Student: The target is the CSON005956 protein from Diptera.

Target sequence: MTLARNVTALSGKSAYLSCRVINLGNKTVSFVRHRDLHILTVGTYTYTSDQRFTATYHRDINEWTLQIKWAQKRDAGAYECQISTQPVKSFSIDLNIVGKLHIKQKKISSSNFYLVEY

Starting nanobody, numbered sequentially along the chain: QVQLQESGGGTVQPGGSLKLSCSAAPETNVFRGTVGWFRQAPGQEREFVAGIIMLLRSTYYADSVKGRFTISRDNAMNAVYLQMNSVKAEDTAVYYCAARSPDSRKSGESYFDYWGQGTQVTVSS

Computed backbone of the complex, before any changes:
Amino acid sequence: MTLARNVTALSGKSAYLSCRVINLGNKTVSFVRHRDLHILTVGTYTYTSDQRFTATYHRDINEWTLQIKWAQKRDAGAYECQISTQPVKSFSIDLNIVGKLHIKQKKISSSNFYLVEY
Amino acid sequence: QVQLQESGGGTVQPGGSLKLSCSAAPETNVFRGTVGWFRQAPGQEREFVAGIIMLLRSTYYADSVKGRFTISRDNAMNAVYLQMNSVKAEDTAVYYCAARSPDSRKSGESYFDYWGQGTQVTVSS
Repeated sequence: MTLARNVTALSGKSAYLSCRVINLGNKTVSFVRHRDLHILTVGTYTYTSDQRFTATYHRDINEWTLQIKWAQKRDAGAYECQISTQPVKSFSIDLNIVGKLHIKQKKISSSNFYLVEY
Repeated sequence: QVQLQESGGGTVQPGGSLKLSCSAAPETNVFRGTVGWFRQAPGQEREFVAGIIMLLRSTYYADSVKGRFTISRDNAMNAVYLQMNSVKAEDTAVYYCAARSPDSRKSGESYFDYWGQGTQVTVSS
């Protein structure tokens, strides 16, 4: 019971991971992917060569948002929003990627789609 | 050519402790960037365990090991350690260390410049 937030996104769509930071001052917010310790963004700069990742700051609500374009199942897992304080403060976000109900399955007679958690 | 060497693996009882080491030749800079421990059990994908990112001055742990494992480095930056406490059966795996030097420009799936050969940890009751 250590997860601060769970986010679910559809495969092939953008995922949005957000973290609110009050009184940031001159500190930097970074997003890190736990799976491979990849630094994704530092501030609004996309540090990774994977251009699907973009960080945006929403000043009015003090929110940093990481966008992952065309999210895939392999993007699922833990991410961390980190603030460069001493000591470092961080906020973990679990990303879940789900598919549509009718993908390659023929057991269901309906063509309706639900967003499901895997 | 840099080679990482893991050591300290072996058999340990549940609830026990084990300390893994990963070393490289002196005066290489391989442990001054990002270092990490990963593990792979048979039939499973390799998974993240613990890491240090020097650029961010931060340590990171997988949720499954938080509070039980501690990553550290020696003062000379020639070795990285994984202290494993309160081990569980699910910790059984081959443990790999990996390093990305501060000058690395790698991206994508081959993010780390160097990988060790692995050391087996077996938790048996």

Tutor: All structures and outcomes here are computed by a prediction model rather than measured, so real binding may differ.

Student: What happens with Leu56→Pro/Gly108→Asp in the nanobody?

Tutor: That candidate ranks worse. Leu56, in CDR2, rests against the target's Ser30, Ile39 and Gln82, while Gly108, in CDR3, only grazes the target's Asp36, His38 and Ser49. After the swaps, the model cannot place the binder reliably. Proline may cover less surface and constrain the loop, and aspartate may be repelled by Asp36, but either swap could be responsible.

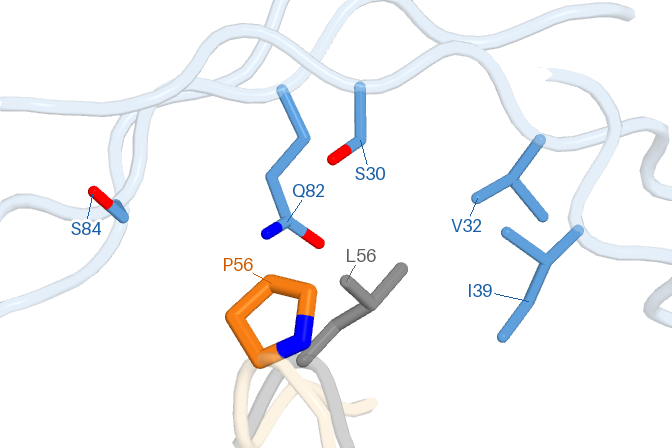
Leu56→Pro is laid onto the starting pose near target Ser30, Ile39 and Gln82, with the old side chain gray, the new one orange and target residues blue. The close-ups each come from a single predicted structure, whose polar contacts are dashed; the text follows the consensus of the predictions, so the two can differ.

Student: How about Thr34→Ser/Ile52→Leu?

Tutor: It ranks about the same, so the starting design remains the current lead. Thr34 in CDR1 leans on the target's Leu37, a contact that the smaller serine does not hold. Position 52 in CDR2 just brushes Leu37 with either side chain. The threonine contact therefore seems dispensable.

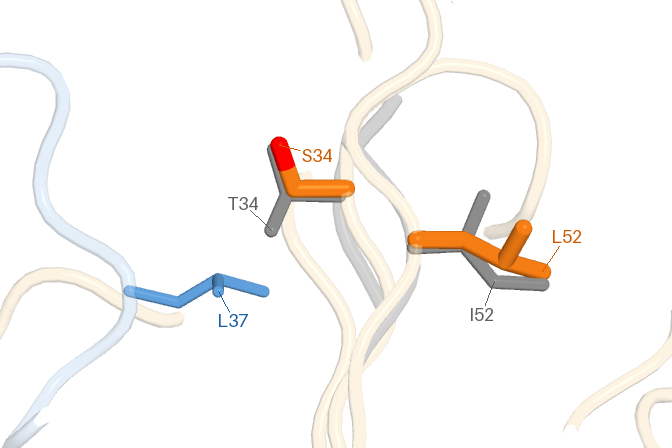
Thr34→Ser/Ile52→Leu is shown with target Leu37.

Student: And Gly51→Ser/Ile52→Val/Tyr60→Asn, all in CDR2?

Tutor: This one ranks far worse, and its docking becomes uncertain. Gly51 and Ile52 hardly reach the target's Leu37, but Tyr60 lies across Val32, Leu37 and Glu80 and hydrogen-bonds to Gln82. Asparagine has neither the ring nor the reach to do all that, making it the likeliest cause, though the other swaps could disturb the loop.

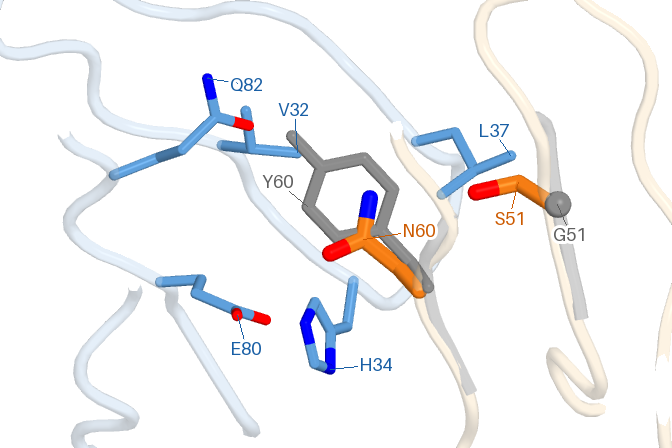
Tyr60→Asn and Gly51→Ser are overlaid on the starting pose beside target Val32, Leu37, Glu80 and Gln82.

Student: What does Gly36→Tyr/Leu56→Phe/Gly108→Asp do?

Tutor: It ranks far worse, with no dependable binding arrangement. The binder's Gly36, in CDR1, sits at the edge of the target's Leu37, where a tyrosine may not fit. Phenylalanine keeps position 56 hydrophobic but could be too bulky against Ser30, Ile39 and Gln82. With Asp108 present again, the blame cannot be divided.

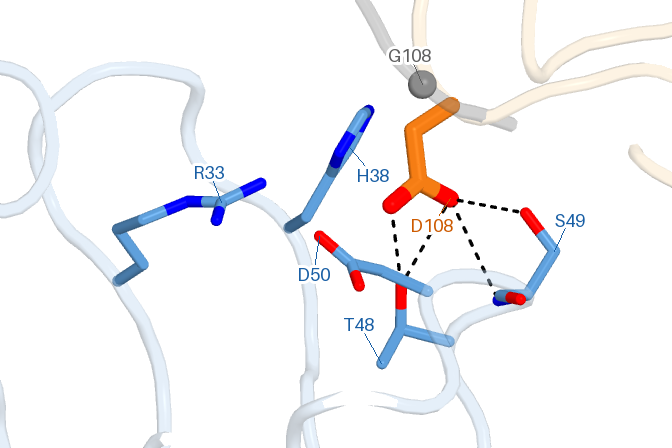
Gly108→Asp appears near target Arg33, His38, Ser49 and Asp50.

Student: What about Thr59→Arg/Lys106→Arg?

Tutor: The ranking is essentially unchanged. Neither position 59 in CDR2 nor position 106 in CDR3 keeps a lasting contact with the target, before or after. The binder's Tyr111 picks up a contact with the target's Asp36, without evident benefit.

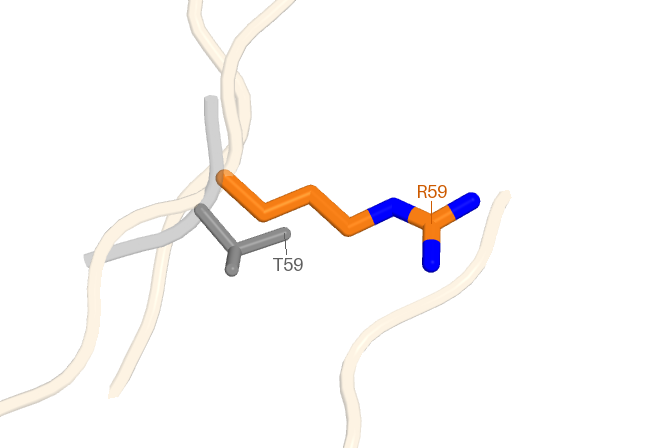
Thr59→Arg is shown with no target residue close enough to draw.

Student: How does Ile53→Phe/Tyr60→Arg fare?

Tutor: Far worse, and the model no longer settles on a placement. Ile53 in CDR2 nestles against the target's Val32, Leu37 and Ile39, a hydrophobic patch that Tyr60 partly shares. Phenylalanine may crowd it. Arginine could in principle pair with the target's Glu80, but it replaces a flat ring with a flexible, charged chain poorly suited to that patch.

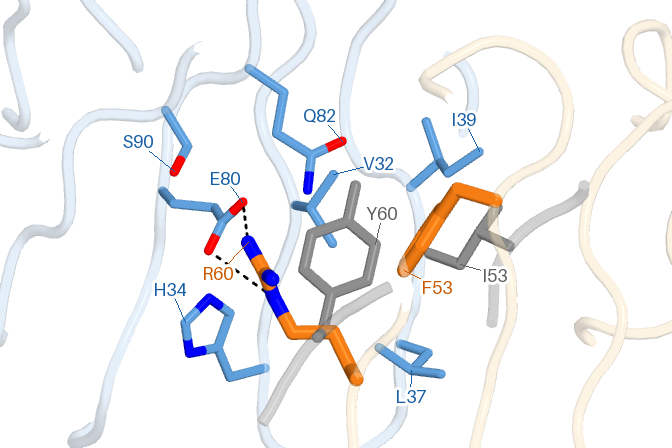
Ile53→Phe/Tyr60→Arg is shown with target Val32, Leu37, Ile39, Glu80 and Gln82.

Student: And Leu56→Tyr/Ser58→Asn?

Tutor: This candidate also ranks far worse. The binder's Ser58 hydrogen-bonds to the target's Gln82, which Leu56 touches too, and the variant has no trustworthy pose. Both replacements can form hydrogen bonds, but both are larger, so I suspect there is too little room around Gln82.

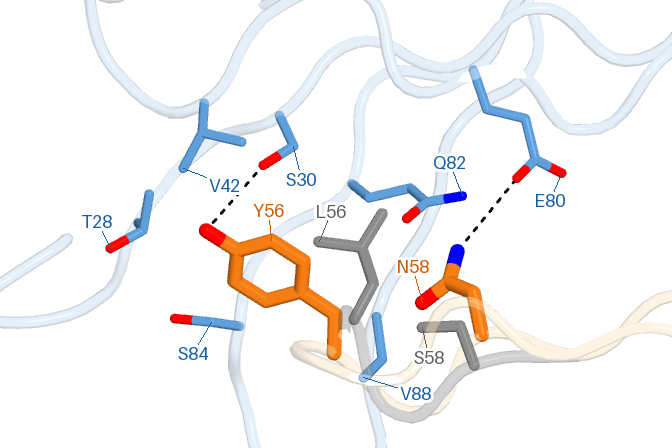
Leu56→Tyr/Ser58→Asn is drawn near target Ser30, Gln82 and Val88.

Student: What comes of Ile52→Met/Gly108→Arg?

Tutor: It ranks level with the current lead. Met52 skims the target's Leu37 as isoleucine does. Arg108 retains only a faint contact with the target's Asp36, with no salt bridge, and the binder's Tyr111 again settles against Asp36. These peripheral positions apparently have room for long side chains but gain little from them.

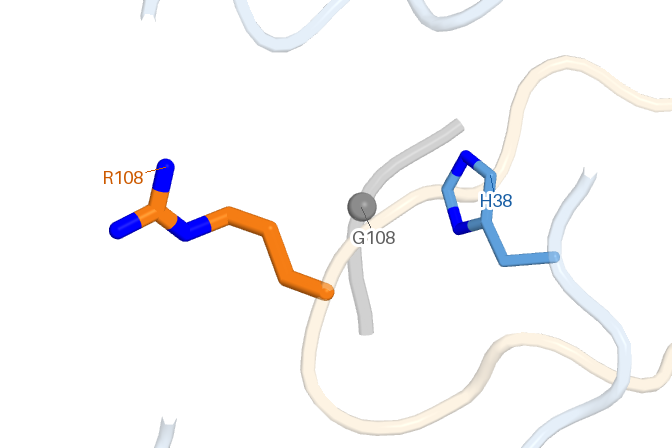
Gly108→Arg is shown beside target His38.

Student: What about Ser58→Gln/Tyr111→Phe?

Tutor: It ranks worse, and the binder's position becomes doubtful. Glutamine may be too long to reproduce the serine's hydrogen bond to the target's Gln82. Tyr111, in CDR3, rests on the target's His38, and phenylalanine keeps the ring while dropping the hydroxyl. That looks like the milder change, though neither is tested alone.

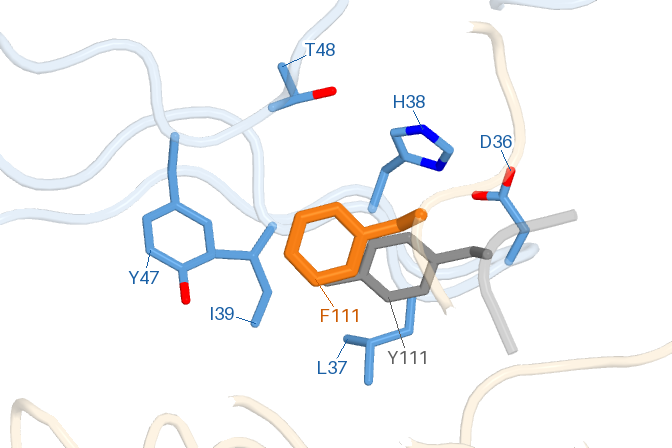
Tyr111→Phe is shown near target Asp36, Leu37 and His38.

Student: And Leu55→Ala/Ser58→Pro?

Tutor: The pair ranks far worse and yields no credible docking. Leu55 in CDR2 covers the target's Ile39 and Tyr47, which alanine is probably too short to do. Proline removes the hydroxyl that bonds to Gln82 and restricts the backbone. None of these candidates is kept, so the starting design still leads.

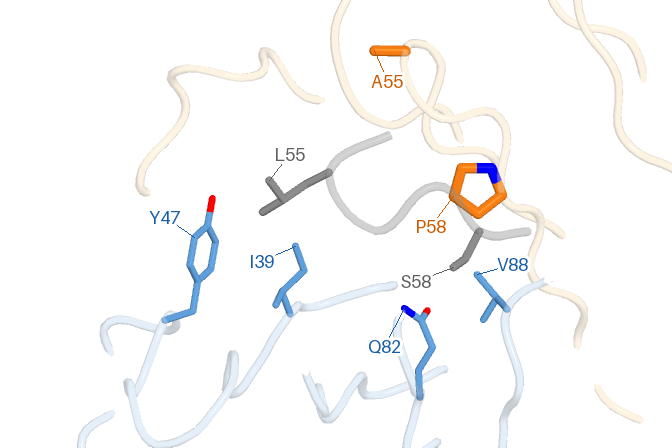
Leu55→Ala/Ser58→Pro is laid onto the starting pose with target Ile39, Tyr47, Gln82 and Val88.

Student: What happens with Arg100→Lys/Ser101→Lys in CDR3?

Tutor: It ranks better and becomes the current lead. Neither original residue holds a steady contact, whereas Lys100 lies against the target's Asp36 and hydrogen-bonds to its backbone. Lys101 stays unengaged.

The loop seems to resettle. The binder's Arg105 now rests on the target's Tyr47 and makes a backbone-to-backbone hydrogen bond with Ser49, while Ser107 loses its bond to Ser49 and Tyr111 leaves His38. In CDR2, Ser58 gains a contact with the target's Val88. The benefit may come from this rearrangement as much as from either lysine.

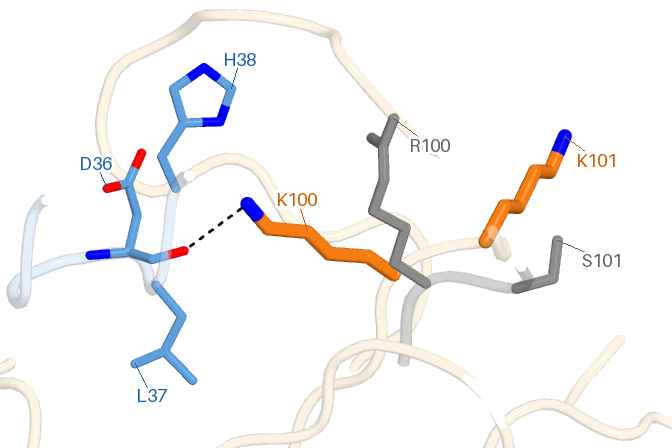
Arg100→Lys/Ser101→Lys is shown with target Asp36, Leu37 and His38.

Student: On that background, what about Leu56→Gly/Asp103→Arg/Phe112→Ser?

Tutor: It ranks far worse, with the pose unresolved. Glycine removes the side chain that meets the target's Ser30, Ile39 and Gln82, and serine removes the CDR3 ring lying on Asp36 and Leu37. Asp103 only brushes the target's Tyr47. Losing two large nonpolar side chains is a plausible cause, though the charge reversal could contribute.

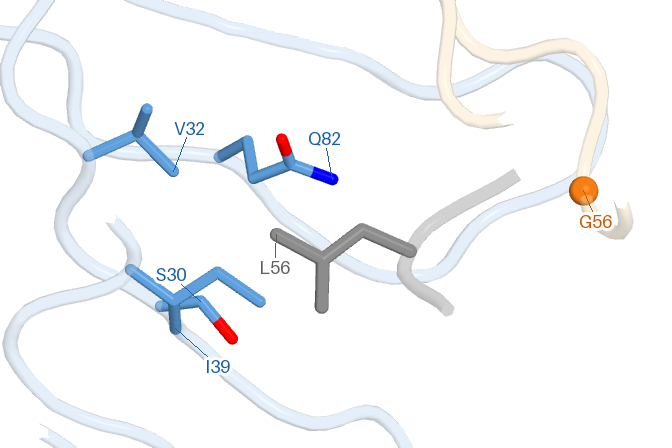
Leu56→Gly is overlaid on the current lead's pose near target Ser30, Val32, Ile39 and Gln82.

Student: And Lys106→Glu/Ser110→Asp?

Tutor: There is no real change in rank, and the current lead stays. The binder's residue 106 now hydrogen-bonds to the target's His38 through its own backbone, which probably explains why reversing its charge is tolerated. Position 110 trades a light touch on the target's Asp36 for a contact with Arg35, without a clear gain.

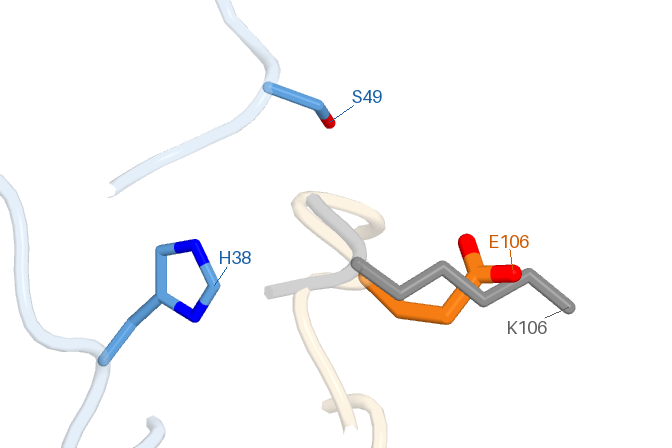
Lys106→Glu is shown near target His38 and Ser49.

Student: How does Lys106→Arg/Glu109→Leu do?

Tutor: This candidate ranks better, and both swaps carry forward. Arg106 keeps the same backbone bond to the target's His38. Glu109 barely reaches the target's Arg74, but Leu109 sits against Asp36, and the binder's Gly108 gains a backbone hydrogen bond to that residue. Ser58 loses its Val88 contact. Removing a negative charge may let the loop approach Asp36 more closely. Since Lys106→Arg appears in an earlier neutral pair, leucine is the likelier contributor, though the backgrounds differ.

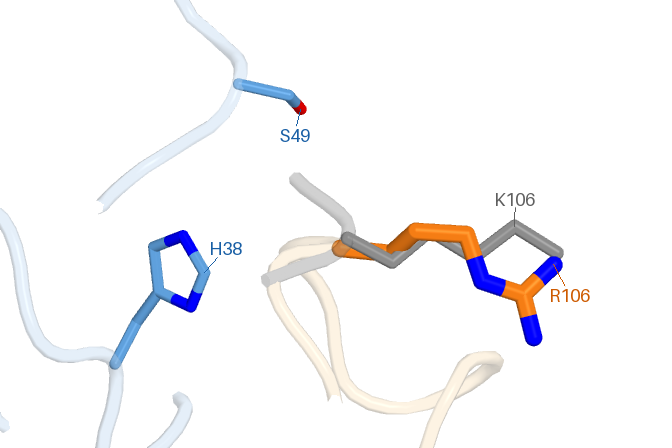
Lys106→Arg is drawn with target His38 and Ser49.

Student: What about Arg32→Asp/Ser107→Ala?

Tutor: It ranks better and takes over as the current lead. The binder's position 32, in CDR1, has no stable contact with either side chain, and position 107 rests on the target's His38 as serine or alanine. The contacts do not explain the improvement.

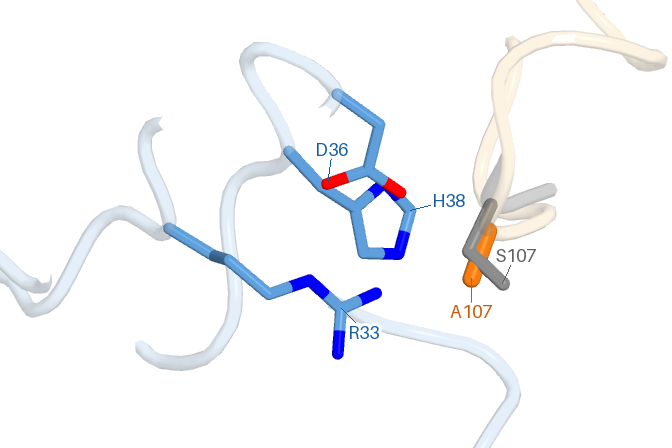
Ser107→Ala is shown with target Arg33, Asp36 and His38.

Student: And Thr28→Ser/Ser104→Asn/Phe112→Tyr?

Tutor: It ranks better, so these swaps are kept too. Position 28 in CDR1 stays off the interface, and position 104 gives up a glancing contact with the target's Tyr47. Phe112 lies on the target's Asp36 and Leu37. Tyr112 keeps the Asp36 contact and adds a hydrogen bond to its backbone, while the binder's Ile53 regains contact with Leu37. The added hydroxyl is an appealing explanation, but it is not isolated.

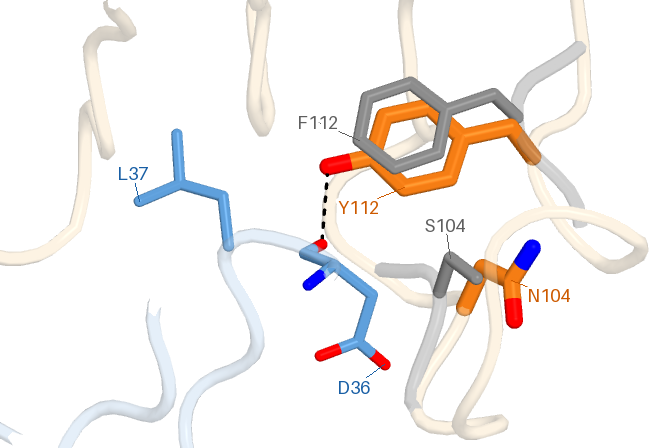
Phe112→Tyr and Ser104→Asn are shown with target Asp36 and Leu37.

Student: Which design is best overall?

Tutor: That last one, which ranks far better than the start and has a confidently predicted interface. It carries Thr28→Ser/Arg32→Asp/Arg100→Lys/Ser101→Lys/Ser104→Asn/Lys106→Arg/Ser107→Ala/Glu109→Leu/Phe112→Tyr.

Final sequence: QVQLQESGGGTVQPGGSLKLSCSAAPESNVFDGTVGWFRQAPGQEREFVAGIIMLLRSTYYADSVKGRFTISRDNAMNAVYLQMNSVKAEDTAVYYCAAKKPDNRRAGLSYYDYWGQGTQVTVSS

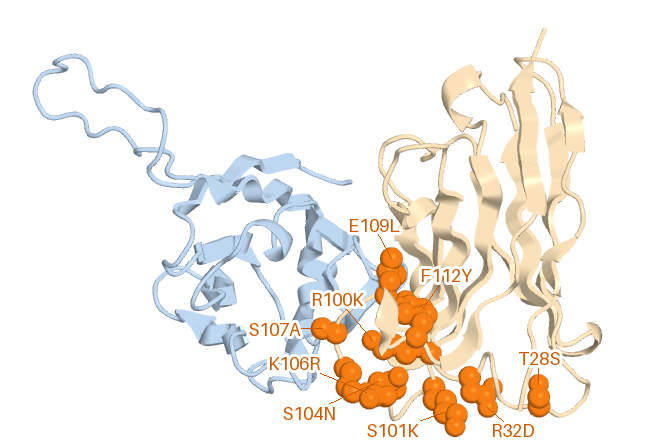
The final complex has the target in pale blue, the binder in pale orange and side chains that differ from the start as orange spheres.

Student: So what does this target want from a binder?

Tutor: The predictions favor keeping the CDR2 core. The binder's Ile53, Leu55 and Leu56 supply medium-sized aliphatic side chains around the target's Ile39, reaching Val32, Leu37 and Tyr47. A small hydroxyl at 58 and a tyrosine at 60 hydrogen-bond to the target's Gln82. Framework Phe38 and Phe48, never varied, cover the target's loop from His34 to Leu37.

In CDR3, they favor side chains and backbone that fit closely around the target's Asp36 and His38. Leu109 and Tyr112 rest on Asp36, with hydrogen bonds from Gly108 and Tyr112. Ala107 sits on His38, which is also Lys100's hydrogen-bond partner in the final model. Arg105 extends the interface to the target's Tyr45, Tyr47, Thr48 and Ser49.

The binder's positions 52, 59 and 106 appear more forgiving. The predictions argue against enlarging, shrinking or stiffening the CDR2 contact residues, and perhaps against aspartate at 108 or losing the ring at 112. Every candidate with such a change ranks worse, although each includes other swaps, so the warning is firmer for the CDR2 core as a whole than for any single residue.